Mutating a nanobody against a peanut cystatin domain-containing protein

The target, a cystatin domain-containing protein from Arachis hypogaea: MATPSTEIIGGWNVIKDLSSPTVTEVAIFAIEKGSTDLKLERVLHGQSQVVSGFQYLLVLSATTGNESNKYLAIVLQPANKESELIFFAPYLI

The starting nanobody, numbered sequentially along its chain: QVQLVESGGGLVQAGGSLRLSCAASGRLPSLYFMGWFRQAPGKEREFVAVVLMGPGLTDYAHSVKGRFTISRDNAKNTVYLQMNSLKPEDTAVYYCAVLRLTGGEIKPDYWGQGTQVTVSS

Predicted complex (target, then binder):
Amino acid sequence: MATPSTEIIGGWNVIKDLSSPTVTEVAIFAIEKGSTDLKLERVLHGQSQVVSGFQYLLVLSATTGNESNKYLAIVLQPANKESELIFFAPYLI
Amino acid sequence: QVQLVESGGGLVQAGGSLRLSCAASGRLPSLYFMGWFRQAPGKEREFVAVVLMGPGLTDYAHSVKGRFTISRDNAKNTVYLQMNSLKPEDTAVYYCAVLRLTGGEIKPDYWGQGTQVTVSS
Repeated sequence: MATPSTEIIGGWNVIKDLSSPTVTEVAIFAIEKGSTDLKLERVLHGQSQVVSGFQYLLVLSATTGNESNKYLAIVLQPANKESELIFFAPYLI
Repeated sequence: QVQLVESGGGLVQAGGSLRLSCAASGRLPSLYFMGWFRQAPGKEREFVAVVLMGPGLTDYAHSVKGRFTISRDNAKNTVYLQMNSLKPEDTAVYYCAVLRLTGGEIKPDYWGQGTQVTVSS
């Protein structure tokens, strides 16, 4: 059986309300799946893309102890399936 | 493999402007950064600017913020660096790069041949 792929249906759209419950839940999921000791501080930027479901790109600030750093997270939220962390890394060039 | 073609370098007086471009071709991932690094004689290659192809998320080295602007054309897999208010210390070979999002890191994976930018006083 052929492996299904996530199809990109639309372009990336900037998220207007970064504090919404939906965005907050995705950000917390990314932090929890992508780290062991980070606490979400704030969503700094977000975009979504329609696939079969949604794919989120988030720039997050998160803390460990008193130190705050930025992170890039990509989360796939398929229709009627569990969310999947696609990428999580310090946002550092 | 990925091939990068840069253009737009040259000689300019301090305070002037240049626009660099770089087109990528080959087997590119669905999400990747493109950007610019530079290397002055006797110095290590340093980060200048990146943009995430597709979404357009950007980042800049502190030394160029407010003077340089990176932009992209997703259809052409091309990035541009608008360089304004140029200073002699901006003199370097500018390298286009493709950076992959892999292994919990954002790392340069492919490099162009470089284009010389010279800023005279």

Every structure and binding outcome here is a computed prediction, and nothing has been measured.

The first mutant has valine in place of Leu31 in CDR1 and asparagine in place of Gly104 in CDR3. Leu31 rests on the target's Trp12, while Gly104 grazes its Phe87 to Pro90. Basically, the pair pushes predicted binding downward, so the starting design remains the current lead. Val31 only brushes target Trp12 and Ile74, and Asn104 gains nothing, suggesting that valine falls short in this setting.

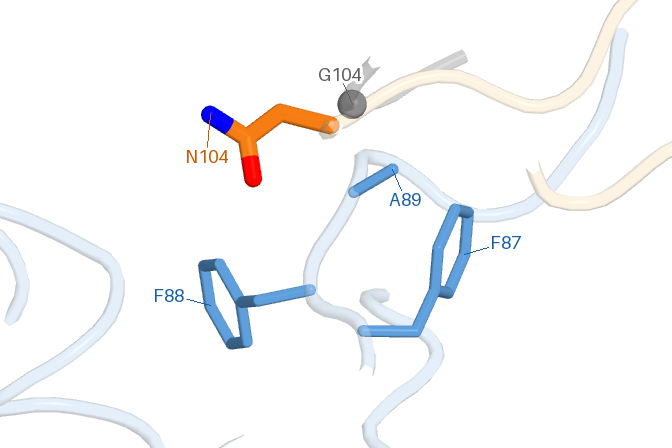
Asparagine in place of Gly104 near target Phe87, Phe88 and Ala89, with the old side chain gray, the new one orange and the target's residues blue. These views use one predicted model apiece and draw its polar contacts as dashes; the discussion ignores those that don't recur across predictions.

Next come glutamate in place of Asp59 in CDR2 and, in CDR3, arginine in place of Leu101 and leucine in place of Ile106. Asp59 skims target Tyr91 and Ile93; both CDR3 residues lean on target Phe87, and Ile106 also on Ile93. Relative to the current lead, these mutations seem to strongly disfavor the modelled complex. No reliable pose emerges, possibly because charged arginine suits the nonpolar patch poorly.

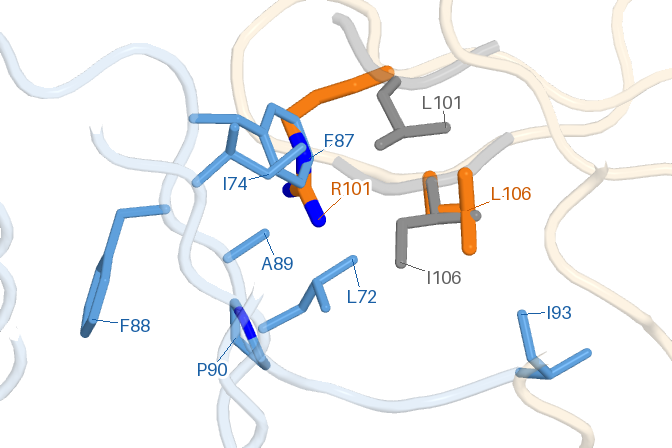
Arginine in place of Leu101 and leucine in place of Ile106, overlaid on the earlier pose near target Phe87 and Ile93.

Arginine in place of the binder's Leu57, which lies against target Val59 and Tyr91, is paired with valine in place of the lightly engaged Gly104. This mutant is predicted to be a far weaker binder than the current lead. Its placement is uncertain, and a charge on a hydrophobic contact may again be responsible.

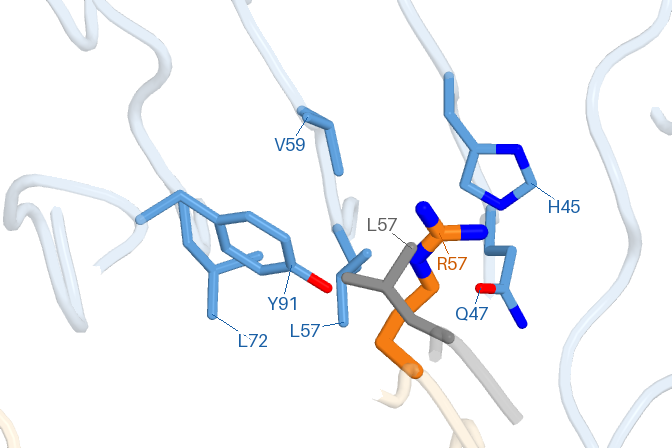
Arginine in place of binder Leu57, near target His45, Val59 and Tyr91.

Another mutant combines leucine in place of Val50, glutamate in place of Asp59 and tyrosine in place of Leu99. Val50, in CDR2, sits against target Ile93, which the other two only graze. In the presence of these mutations, predicted binding appears enhanced, and this becomes the current lead. Leu50 keeps the Ile93 contact, Tyr99 makes no lasting contact, and Ile106 shifts from target Ile93 to Tyr91. Glu59 presses on both those target residues and hydrogen bonds to Tyr91. Its extra methylene plausibly supplies the reach, though the mutations are not separated.

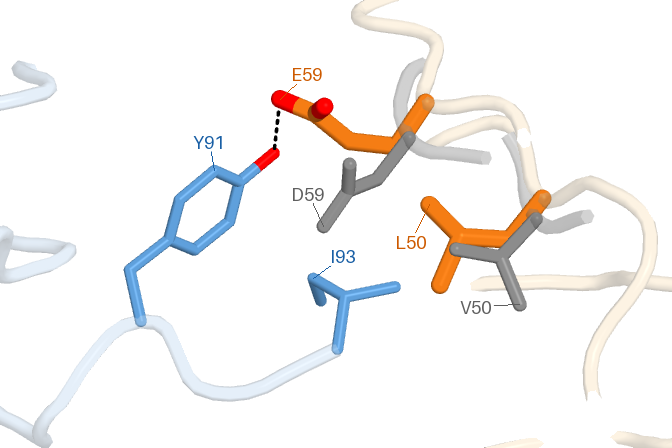
Glutamate in place of Asp59 and leucine in place of Val50, beside target Tyr91 and Ile93.

Tryptophan in place of Leu31 comes with alanine in place of Gly54 in CDR2. Leu31 now touches target Trp12 and Ile74, and Gly54 skims Trp12. So changed, the nanobody is expected to bind less readily. Trp31 adds target Gln55 and Ile86, but binder Pro55 loses Trp12 as Met53 moves onto it. The added bulk may displace CDR2, so more contacts need not mean a better fit.

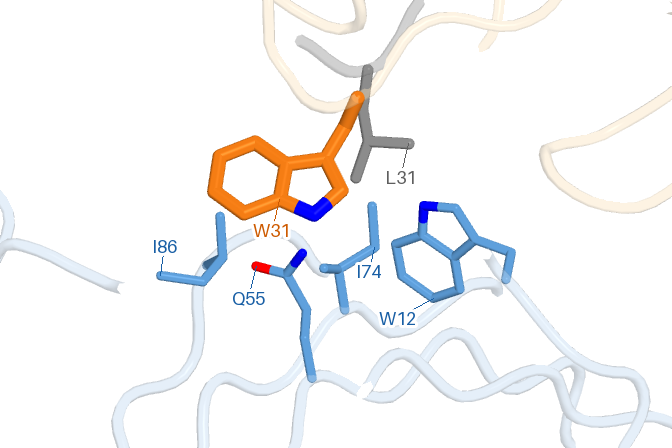
Tryptophan in place of Leu31, among target Trp12, Gln55, Ile74 and Ile86.

Valine in place of Leu31 and asparagine in place of Gly104 return, with Leu31 on target Trp12 and Ile74 and Gly104 still peripheral. Basically, the pair pushes predicted binding upward, and both mutations join the current lead. Val31 holds both target contacts this time, while Asn104 stays marginal. The contacts do not explain the gain, but the reversal shows that a mutation's effect depends on the surrounding design.

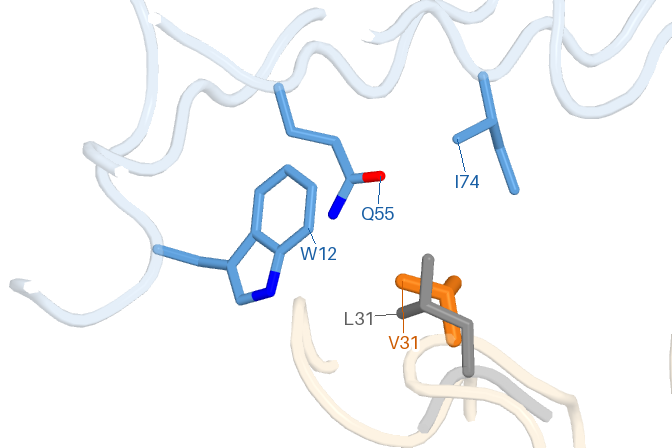
Valine in place of Leu31, beside target Trp12, Gln55 and Ile74.

The next mutant has valine in place of Pro55, aspartate in place of Glu59 and glycine in place of the peripheral Asn104. Pro55 nestles against the target's Trp12 and Leu57, its backbone hydrogen bonded to Gln47, while Glu59 bonds to target Tyr91. Relative to the current lead, the set is predicted to strongly disfavor complex formation. No dependable pose results; losing proline's rigidity and glutamate's reach could both matter.

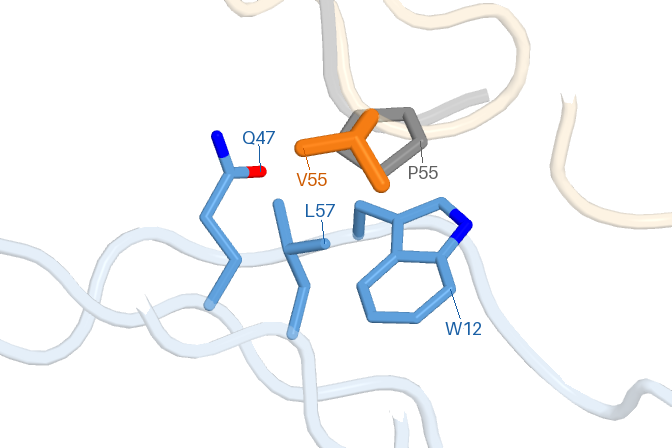
Valine in place of Pro55, overlaid on the earlier pose near target Trp12, Gln47 and Leu57.

Alanine in place of Phe33, in CDR1, accompanies isoleucine in place of both Leu52 and Gly54. The old residues meet target Leu72, Leu57 and, faintly, Trp12, respectively. This mutant is computed to be a much weaker binder. Both isoleucines make contact, but Ala33 has no steady partner and Pro55 loses its bond to target Gln47. Removing the aromatic ring probably leaves a gap, and branched residues may strain CDR2.

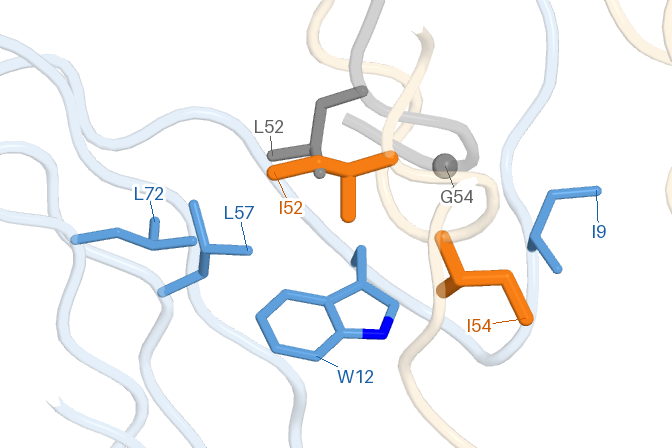
Isoleucine in place of Leu52 and Gly54, near target Trp12, Leu57 and Leu72.

Threonine goes in place of Gly54, beside target Trp12, and methionine in place of Leu101, on target Phe87. In their presence, modelled binding appears greatly diminished. Both new residues lie against those partners, although Val31 loses target Ile74. The contacts hardly explain so large a drop.

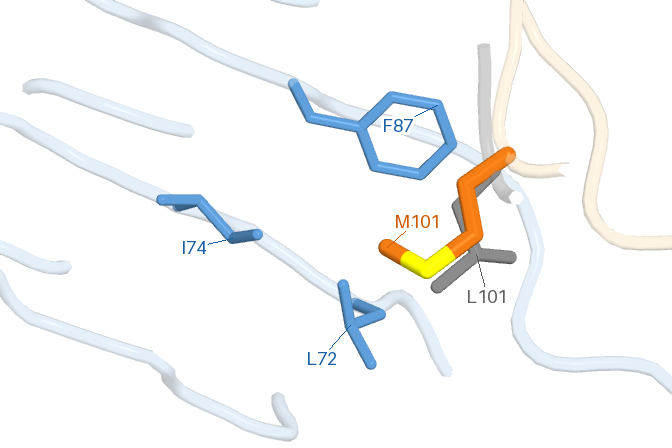
Methionine in place of Leu101, near target Leu72, Ile74 and Phe87.

Leucine in place of Val31 and alanine in place of Pro55 alter two residues that rest on target Trp12. With them, the nanobody is expected to bind far less readily. Leu31 keeps valine's contacts, but Ala55 disengages, and binder Leu52 and Leu57 lose target Leu57 and Tyr91, respectively. Proline's ring may hold the whole loop in shape.

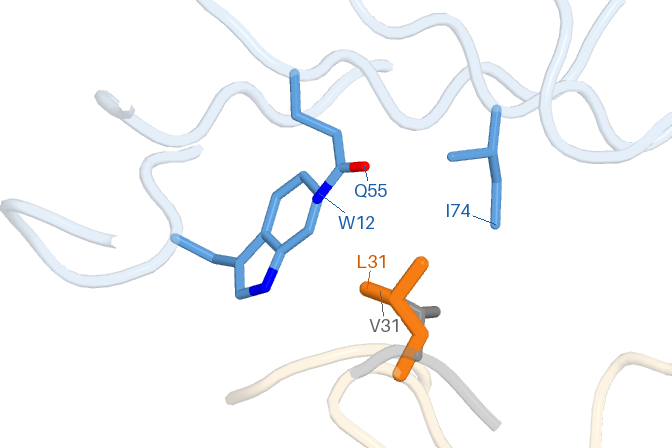
Leucine in place of Val31, beside target Trp12, Gln55 and Ile74.

Isoleucine in place of binder Leu57, on target Tyr91, comes with proline in place of Gly103, which brushes target Phe87. Basically, the pair pushes predicted binding sharply downward. There is no trustworthy pose, though both mutations restrict the backbone and might distort their loops.

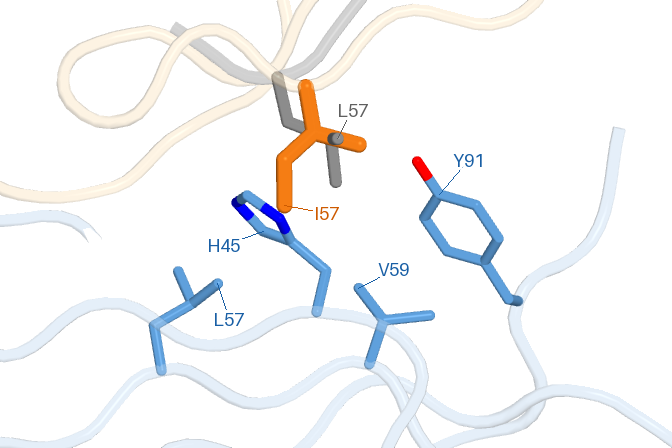
Isoleucine in place of binder Leu57, near target His45, Val59 and Tyr91.

Next are lysine in place of Ser30, arginine in place of Val31 and phenylalanine in place of Leu50. On the target, Ser30 grazes Gln55, Val31 covers Trp12 and Ile74, and Leu50 meets Ile93. Relative to the current lead, the trio seems to heavily disfavor the predicted complex. Arg31 hydrogen bonds to target Gln55 but gives up the nonpolar contacts, Lys30 finds no stable partner, and Phe50 scarcely meets Ile93. The polar bond apparently cannot repay the lost packing.

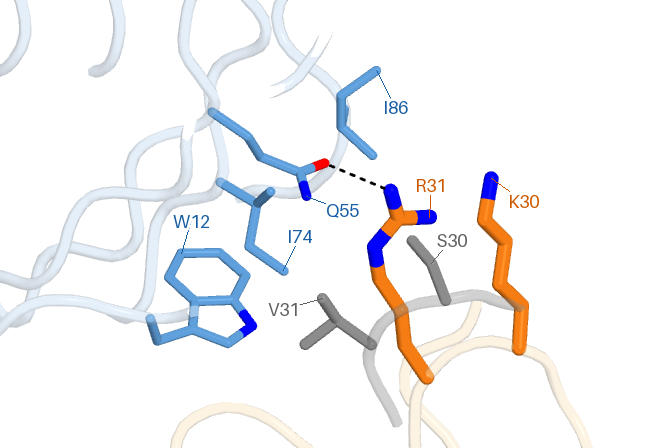
Arginine in place of Val31 and lysine in place of Ser30, near target Trp12, Gln55 and Ile74.

Valine in place of Leu52, which contacts target Leu57, is joined by alanine in place of Gly103, near target Phe87. This mutant is a weaker predicted binder than the current lead. Ala103 stays marginal, Val52 hardly reaches its partner, and binder Leu57 loses target Tyr91. Valine is probably too short here.

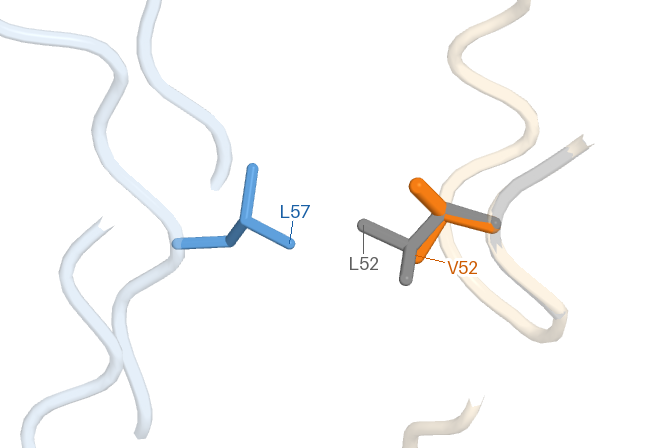
Valine in place of Leu52, beside target Leu57.

Alanine in place of Pro55 and aspartate in place of Glu59 change the residues bonded to target Gln47 and Tyr91, alongside phenylalanine in place of the unengaged Tyr99. In their presence, computed binding appears much diminished. Ala55 touches target Trp12 and Gln47, and Phe99 reaches Ile93, but both hydrogen bonds vanish and Val31 leaves Trp12, which likely outweighs those contacts.

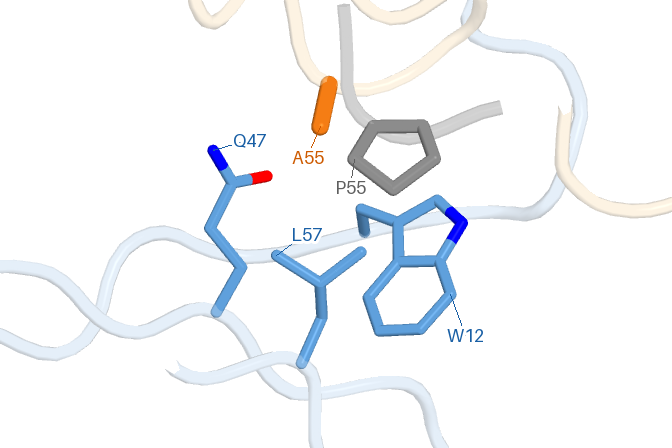
Alanine in place of Pro55, near target Trp12, Gln47 and Leu57.

Glycine in place of Ser30, which skims target Gln55, accompanies aspartate in place of Glu59, the partner of target Tyr91 and Ile93. The nanobody is now predicted to bind far less readily. Gly30 has no steady contact, and Asp59 keeps Ile93 but loses Tyr91. Since the charge is unchanged, this points to side-chain length, although glycine could also loosen CDR1.

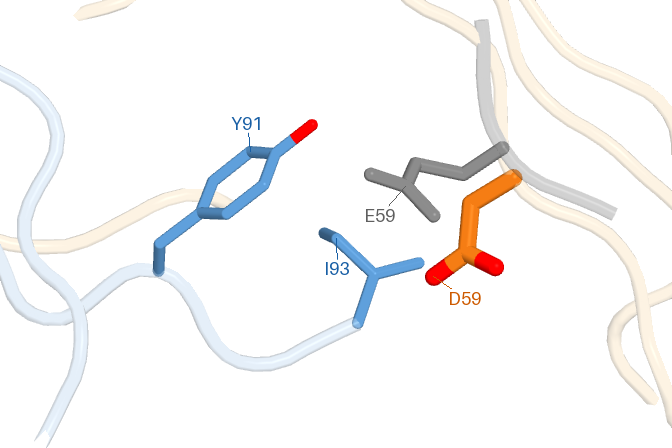
Aspartate in place of Glu59, beside target Tyr91 and Ile93.

Leucine in place of Pro55 and methionine in place of both binder Leu57 and Glu59 rework the stretch that spans target Trp12 and Tyr91. Basically, they push modelled binding steeply downward. No convincing pose is found, suggesting that hydrophobic character cannot substitute for shape and hydrogen bonding.

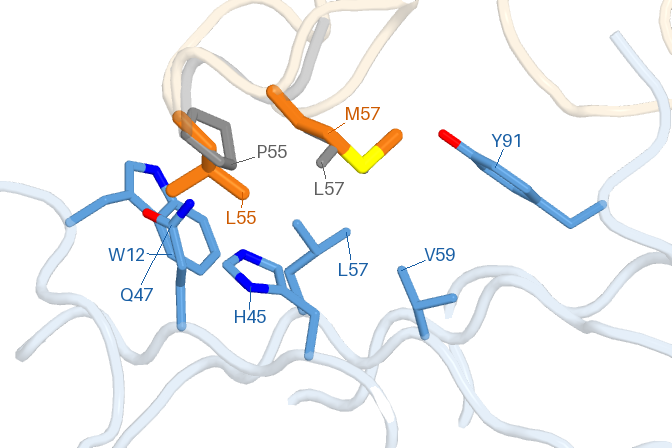
Leucine in place of Pro55 and methionine in place of binder Leu57, overlaid on the earlier pose near target Trp12, Gln47 and Tyr91.

Isoleucine in place of binder Leu57 and tryptophan in place of Glu59 change two neighbors of target Tyr91. Relative to the current lead, they are predicted to strongly disfavor association. The pose is unresolved, but the bulky indole may crowd the tyrosine and cannot accept a hydrogen bond as a carboxylate does.

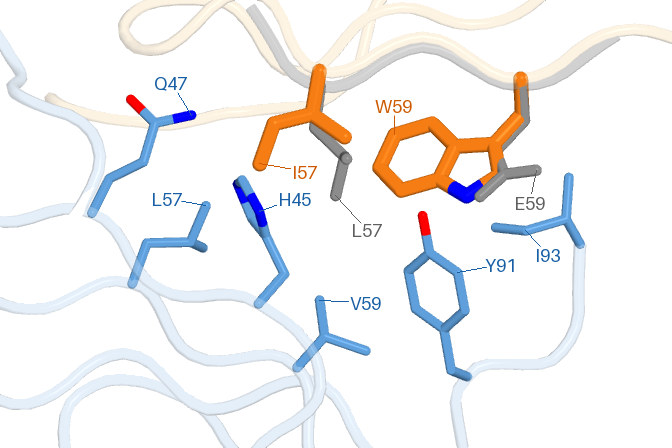
Tryptophan in place of Glu59 and isoleucine in place of binder Leu57, overlaid on the earlier pose near target Tyr91 and Ile93.

Another mutant carries tryptophan in place of Phe33, tyrosine in place of Leu52 and aspartate in place of Pro55. Together, the old residues cover target Leu72, Leu57 and Trp12. It is predicted to be a far weaker binder. It has no settled placement, perhaps because larger rings and a charge fit this nonpolar surface badly.

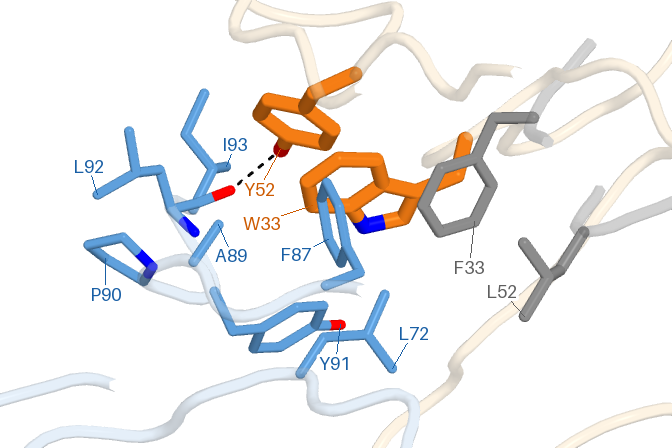
Tryptophan in place of Phe33 and tyrosine in place of Leu52, with target Leu72, Phe87 and Tyr91.

Glycine in place of binder Leu57, on target Tyr91, is paired with threonine in place of Glu105, which grazes target Phe87 and Ala89. In their presence, predicted binding appears severely diminished. No clear pose forms; glycine plausibly removes useful packing and slackens CDR2.

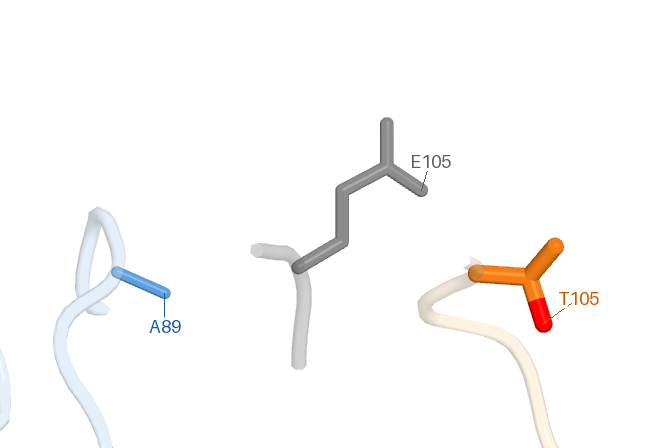
Threonine in place of Glu105, overlaid on the earlier pose beside target Ala89.

The best design carries Val31, Leu50, Glu59, Tyr99 and Asn104. It is predicted to bind far better than the start, with moderate confidence in its interface.

Its sequence: QVQLVESGGGLVQAGGSLRLSCAASGRLPSVYFMGWFRQAPGKEREFVALVLMGPGLTEYAHSVKGRFTISRDNAKNTVYLQMNSLKPEDTAVYYCAVYRLTGNEIKPDYWGQGTQVTVSS

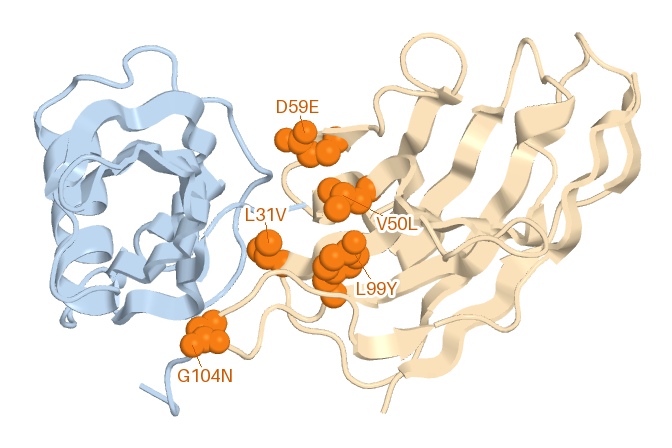
The whole final complex, with the target pale blue, the binder pale orange and the side chains that differ from the start as orange spheres.

The predictions favor closely fitted nonpolar side chains across the target's strands and adjoining loops. Binder Val31 covers target Trp12 and Ile74, the Phe33 ring meets target Leu72, and Leu52 reaches target Leu57. Framework Phe47 and CDR2 Leu50 hold target Ile93, while Leu101 and Ile106 in CDR3 rest on target Phe87. In CDR2, the models also prefer proline at 55, whose backbone bonds to target Gln47, leucine at 57, and a glutamate at 59 long enough to hydrogen bond to target Tyr91.

They disfavor charges on the nonpolar contacts, large rings at binder positions 31, 50 and 52, shrinking Phe33 or Leu52, and replacing Gly54 or Gly103. Because every mutant combines mutations, each preference is an inference, and it may shift with the rest of the design.